A loop proline, flanked by a serine and a tyrosine, is the most distinctive residue of this site on bacterial 3-hydroxybutyryl-CoA dehydratase, here the target of a 74-residue minibinder.

Target sequence: MAPADALASNLANLSSKTGAEVHLSDWLTITQEMVDDFARATRDLQWIHVDAKRAAAESPYKGTIAHGYFTLSLYPYLRGLVDASKPLFPGVKNIINYGINKLRFPNAVPVGSRIRARCRLLAVAEVKNSIELTEEYTVEIDGQSRPACVAECVMRLYF

Starting binder sequence: SYYDIDDLDLNNPADQGYYMFYMFMQGNTEGVKEFAKNIPKLRGKSLREIMEYALRKIDEADAAEEAAERRRRR

Co-folded model of the target and the binder:
């Protein structure tokens, strides 16, 4: 398919879905190993994330919690952007994580919890021979109504 | 709204809860204890007790907003 045809086809399809849920990930269990790796990589080794003994005694969660930024950082994985076996946009050559408009962490993720991403399409526009998508990325915590992360994520699709 | 932390009313119990929660998420547990001194029922309470109060106030406000939203949709 020619690049212009792929762009037009994707634009029509995505525009028809504006306002709708466009993605729901599988559940992912958050482990202490994941949180420890993120803590070491980011240099945020505060006791609430990595000190299981102190967190059990002193945290309201009675255990460690993930970093808020960890839940944001999972966006490419949970959105399916890194899984070559399930292409999301026919004919796309590059998907660029262009930015974040808004970001909040309304709830903490206790280690051992299951999370998943629910994505709702907020806006679609053609910009300089690309498609710009804005999605609401919501990280749900199994058994809780308040999400771990809510963000407006912006992607650019190049064909 | 989850997006607008700058609109927190620190005389509102749910917003006090969010303020303490955000400080806790940043590891500022001393800030949580200092702020809690302004809430009479939390004086002398442990960090865990203060944060359990904060989370409870958030949960109560979320439940009330969900109920209000259901009524508006009908």
């Amino acid at each position: 398919m020619a690049p212009a045809d792929a762009l037009a086809s994707n634009l029509a399809n995505l525009s028809s879905k504006t306002g709708a849920e466009v993605h729901l990930s599988d559940w992912l269990t958050i482990t202490q190993e994941m949180v420890d790796d993120f803590a070491r990589a980011t240099r945020d080794l505060q006791w609430i994330h990595v000190d299981a003994k102190r967190a059990a005694a002193e945290s309201p969660y009675k255990g460690t919690i993930a970093h808020g930024y960890f839940t944001l950082s999972l966006y490419p994985y949970l959105r399916g952007l890194v899984d070559a076996s399930k292409p999301l946009f026919p004919g796309v050559k590059n998907i660029i994580n262009y930015g974040i408009n808004k970001l909040r962490f309304p709830n903490a993720v206790p280690v051992g919890s299951r999370i998943r991403a629910r994505c709702r399409l907020l806006a679609v526009a053609e910009v300089k021979n690309s498609i710009e998508l804005t999605e609401e990325y919501t990280v749900e915590i199994d058994g809780q109504s308040r999400p771990a992360c809510v963000a407006e994520c912006v992607m650019r699709l190049y064909f | 709204s989850y997006y607008d932390i700058d609109d927190l009313d620190l005389n509102n119990p749910a917003d006090q809860g969010y303020y303490m929660f955000y400080m806790f998420m940043q590891g500022n547990t001393e800030g949580v204890k200092e702020f809690a001194k302004n809430i009479p029922k939390l004086r002398g309470k442990s960090l865990r007790e203060i944060m359990e109060y904060a989370l409870r106030k958030i949960d109560e406000a979320d439940a009330a907003e969900e109920a209000a939203e259901r009524r508006r949709r009908r």

All structures and outcomes below are computed from a structural model, so they are plausible but untested by experiment.

That proline, P60, and its neighbour Y61 initially meet F24 on the binder's first helix and L55 on its third. The binder's N-terminal loop lies along the target strand bearing R104, while binder D59 and D62 form salt bridges with target R146. Every substitution is in the binder, and each round is made from, and compared with, the best design so far.

The first round, Y22→N + F24→L + I58→T, is predicted to diminish binding greatly. Beforehand, F24 rests against target I48, P60 and Y61, Y22 grazes target R104 to P106, and I58 on the third helix meets target R146. The variant cannot be placed reliably on the target. Losing the aromatic ring at 24 may contribute, though its effect is not isolated.

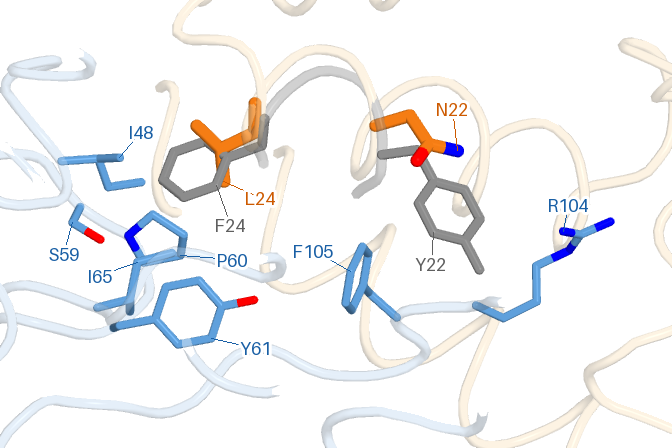
F24→L and Y22→N near target I48, P60, Y61 and F105, with old side chains gray, new ones orange and target residues blue. The close-ups each come from a single predicted structure, whose polar contacts are dashed; the description keeps to bonds found in a majority of the models.

With Y2→E + R48→D, predicted affinity is far lower. Y2 in the N-terminal loop had lain against target P106, R146 and P147, and R48 on the third helix had hydrogen-bonded to the target backbone at A56, A57 and S59. No dependable complex emerges. Aspartate is short and cannot donate hydrogen bonds to carbonyls as arginine does, which may explain part of the loss.

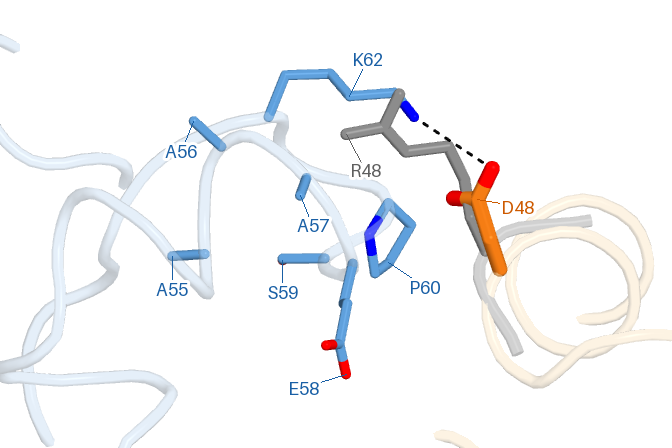
R48→D beside target A56, A57, S59 and K62.

Q26→R + D62→L is predicted to be damaging. Position 26 on the first helix goes from brushing target Q46 to making a backbone hydrogen bond with it. L62 still touches target R146 but cannot form the aspartate's salt bridge, so the lost charge pairing probably outweighs the new bond.

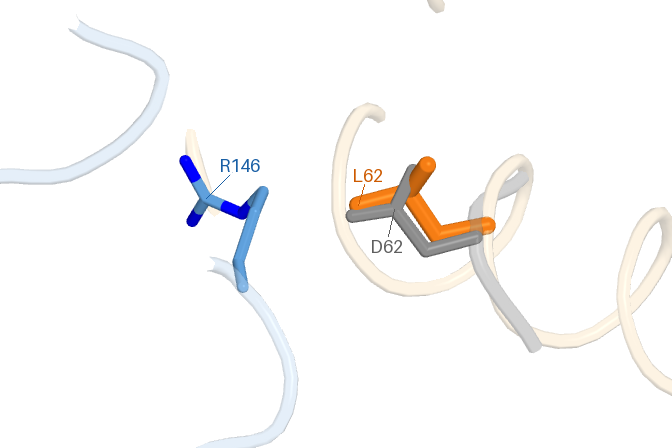
D62→L next to target R146.

The pair L55→A + D59→Q sharply lowers predicted affinity. Alanine removes most of the side chain that covered target P60 and Y61, and glutamine removes a charge that paired with target R146. Either could matter, but the modelled arrangement is too uncertain to show what replaces these contacts.

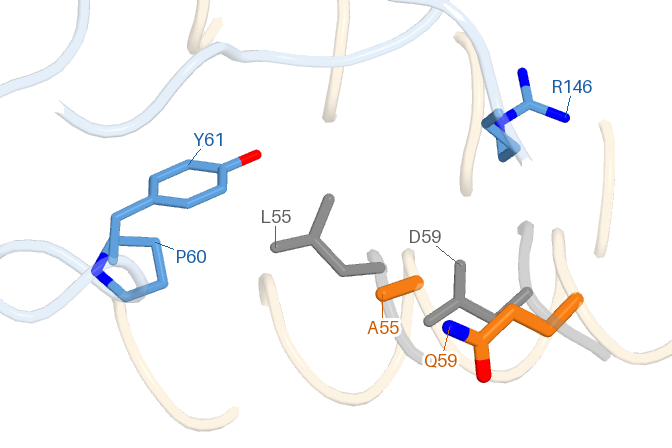
L55→A and D59→Q with target P60, Y61 and R146.

On the first helix, F21→L + F24→Y is predicted to boost binding. Y24 keeps the ring contacts with target I48, P60 and Y61, reaches I65 and adds a hydrogen bond to S59, suggesting that a hydroxyl suits this mostly nonpolar patch. L21 only skims target P106 and N107, where phenylalanine had rested. Binder M25 gains target F105 and N107, while binder Y2 leaves P106, R146 and P147. Both substitutions are carried forward, with their separate shares unknown.

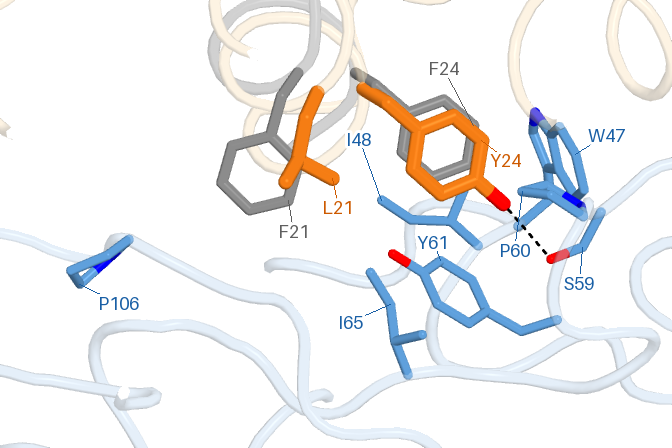
F24→Y and F21→L among target I48, S59, P60, Y61, I65 and P106.

Next, Y18→E + Q26→R + R48→Q is predicted to be severely damaging. In the best design so far, Y18 on the first helix leans on target P106, Q26 has a backbone hydrogen bond to target Q46, and R48 bonds to the target backbone at A56, A57 and S59. The variant has no trustworthy placement, perhaps because it lacks both the ring against the proline and arginine's long reach.

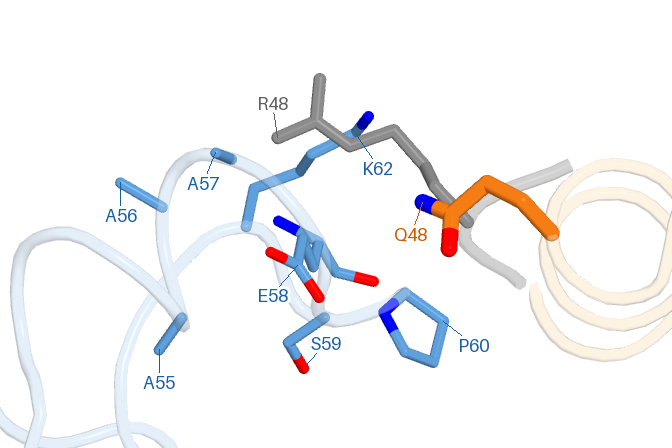
R48→Q alongside target A56, A57, E58 and S59.

Predicted affinity falls steeply with Y3→H + L21→I + D59→N. Histidine does not maintain the tyrosine's contacts with target R104 and P106, N59 loses the salt bridge to target R146, and I21 merely grazes target Y61. A new salt bridge from binder D4 to target R104 apparently does not compensate.

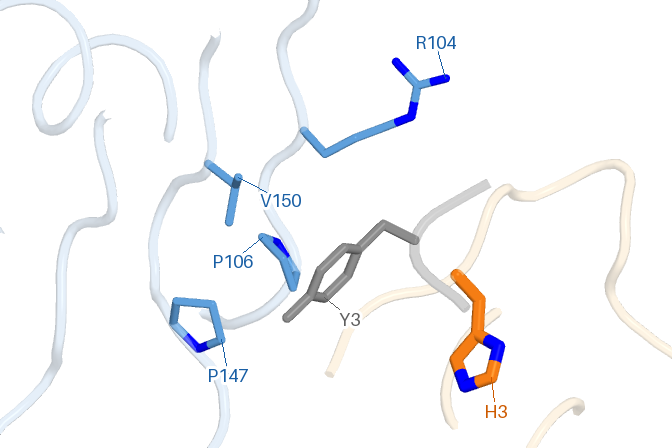
Y3→H near target R104, P106, P147 and V150.

Y22→Q + L55→I is predicted to be advantageous. Y22 had no persistent partner, whereas Q22 hydrogen-bonds to the backbone of target F105, a role suited to its flexible amide. I55 preserves the contacts with target P60 and Y61, and binder R48 now settles against target S59. The new hydrogen bond is a plausible cause, though isoleucine's shape may also help. Both substitutions are kept.

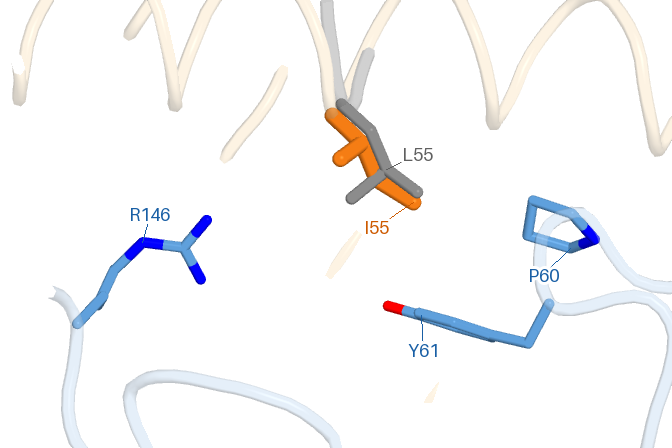
L55→I with target P60, Y61 and R146.

After Y3→R + Q26→L + I55→V, predicted binding is much weaker. R3 loses the backbone hydrogen bond to target R104, possibly through repulsion between the arginines. The smaller V55 gives up target P60 and scarcely reaches Y61. L26 retains the backbone bond to target Q46, which points to the other two positions as likelier causes.

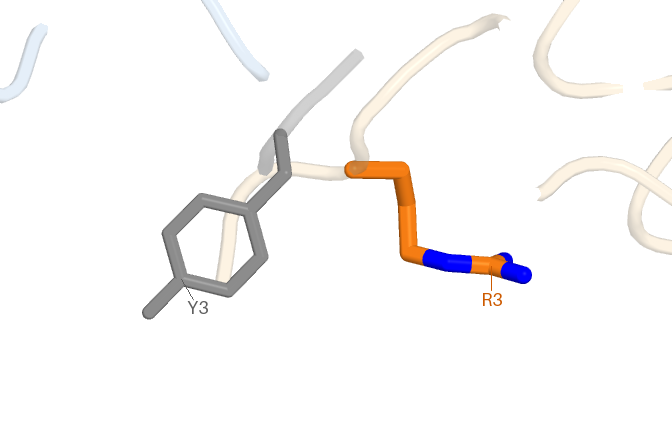
Y3→R, with the old binder laid onto the new pose and no target residue close enough to be drawn.

The round L21→A + L47→A + M51→V is predicted to diminish binding substantially. On the third helix, L47 had contacted target W47 and M51 target P60, while L21 touched the target only lightly. No reliable bound structure results. Shortening these side chains together probably leaves too little nonpolar surface to cover the target's rings.

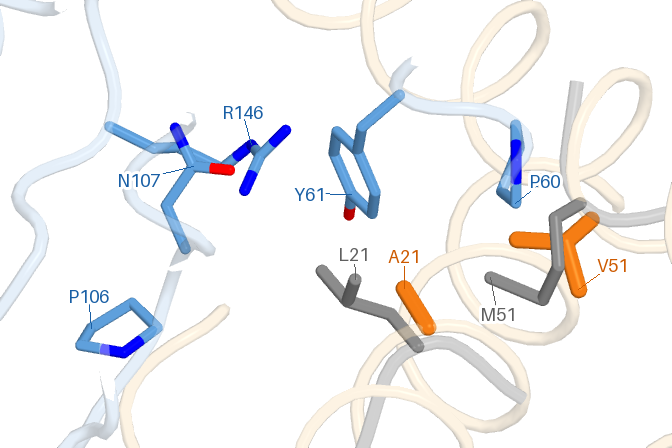
M51→V and L21→A near target P60, Y61, P106 and N107.

For Y3→F + Y18→F + Q26→S, predicted affinity is higher. F3 keeps the backbone hydrogen bond to target R104 and adds close contact with R104 and P106. F18 stays on target P106 and also reaches R146, while S26 gives up the bond to target Q46. Binder Y2 now lies against target K102, V150 and A151. Removing the hydroxyls may let the rings sit more snugly around P106, although no substitution is tested alone. All three are carried forward.

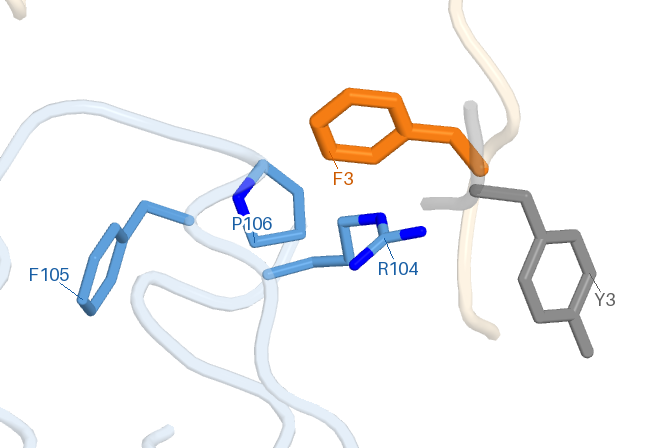
Y3→F beside target R104, F105 and P106.

On the third helix, E52→D + I58→T is predicted to diminish binding. E52 had rested on target P60 and I58 on target R146, and their shorter replacements hardly reach those partners. Binder E66 also loses its hydrogen bond to target S145, consistent with a looser fit along this helix.

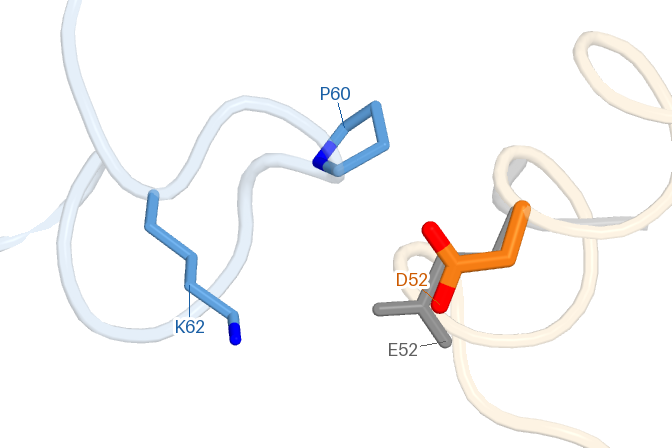
E52→D next to target P60 and K62.

L21→S + E52→Y + I58→V gives lower predicted affinity. Y52 and V58 keep the contacts with target P60 and R146, respectively, but S21 loses leucine's light touch on target Y61, P106 and N107. The bond from binder E66 to target S145 again disappears. These small changes do not single out a cause.

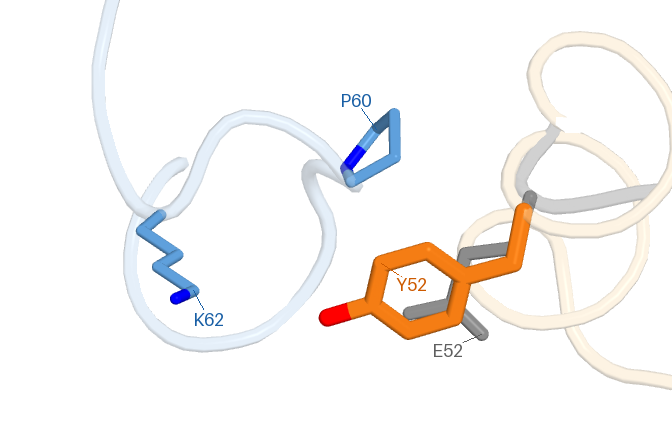
E52→Y with target P60 and K62.

The combination F3→R + F18→S + M25→F is predicted to be highly damaging. It removes the rings that lay on target P106 and puts a rigid, bulkier group where methionine fitted among target F105, N107 and A108. The binder's position becomes uncertain, so lost packing and crowding remain inferences.

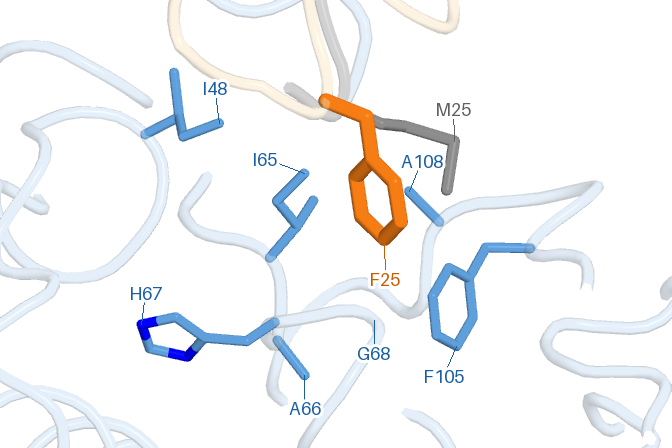
M25→F among target I48, I65, F105 and A108.

A large drop in predicted affinity follows Q22→E + L47→R. E22 loses the hydrogen bond to the backbone of target F105, as expected if that bond needs glutamine's amide as donor. R47 does not hold leucine's contact with target W47, and binder R48 now sits near the like charge of target K62, which may add repulsion.

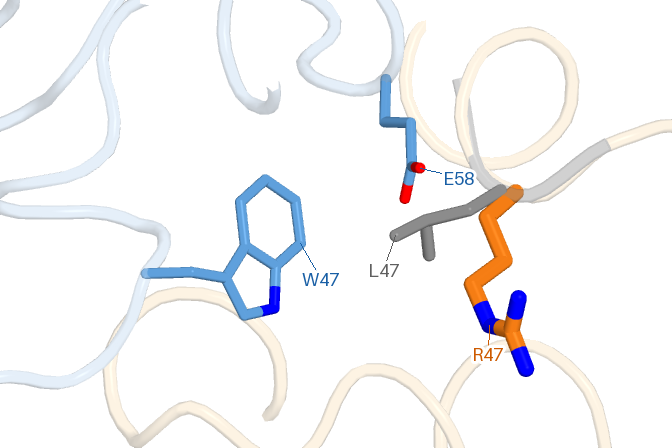
L47→R near target W47 and E58.

L21→F + E52→M is predicted to be damaging. The restored F21 lies against target P106, N107 and A108, M52 keeps the contact with target P60, and binder D59 regains its salt bridge to R146. However, binder F3, F18 and M25 lose target P106, R146 and F105, respectively. The larger ring may displace its neighbours, though the change at 52 could also contribute.

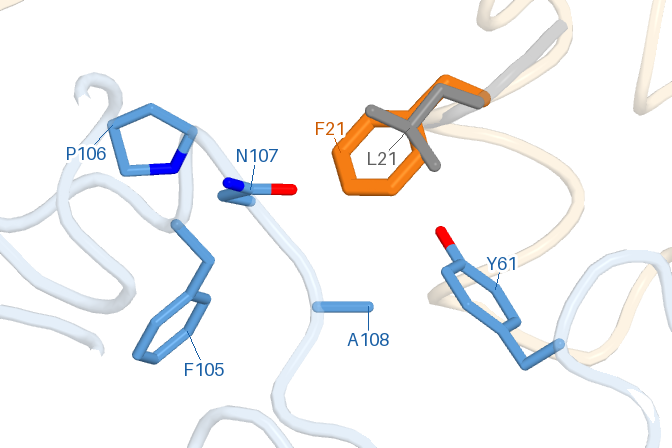
L21→F beside target Y61, F105, P106, N107 and A108.

The best design overall carries Y3→F + Y18→F + F21→L + Y22→Q + F24→Y + Q26→S + L55→I. Its predicted binding is far better than that of the start, and its interface is modelled with confidence.

Final binder sequence: SYFDIDDLDLNNPADQGFYMLQMYMSGNTEGVKEFAKNIPKLRGKSLREIMEYAIRKIDEADAAEEAAERRRRR

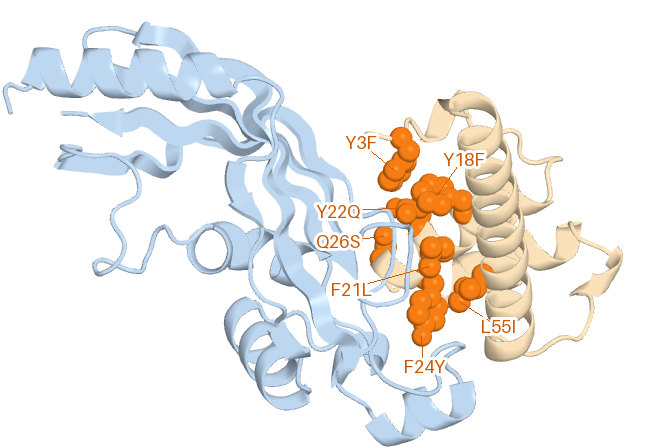
The whole final complex, with the target pale blue, the binder pale orange and the side chains that differ from the start as orange spheres.

The predictions favor a binder that covers target P60 and P106 with nonpolar side chains and places hydrogen bonds around them. Near P60 and Y61, this means tyrosine at binder position 24, with its bond to target S59, supported by full-sized hydrophobic residues at 51 and 55 and glutamate at 52. Around target R104 to A108, they favor aromatic rings at binder positions 2, 3 and 18, a glutamine amide at 22, a flexible methionine at 25 and a medium-sized leucine at 21. Elsewhere, binder L47 covers target W47, binder R48 bonds to the target backbone near A56, and binder I58 and D62 offer target R146 a nonpolar surface and a negative charge.

Because the substitutions come in groups, each positional preference is an inference. The predictions argue against replacing the binder's interface rings with charged or small polar residues, trimming its hydrophobic side chains on the third helix, adding bulk at 21 or 25, introducing charge at 22 or 47, and giving up the arginine at 48 or the acid at 62.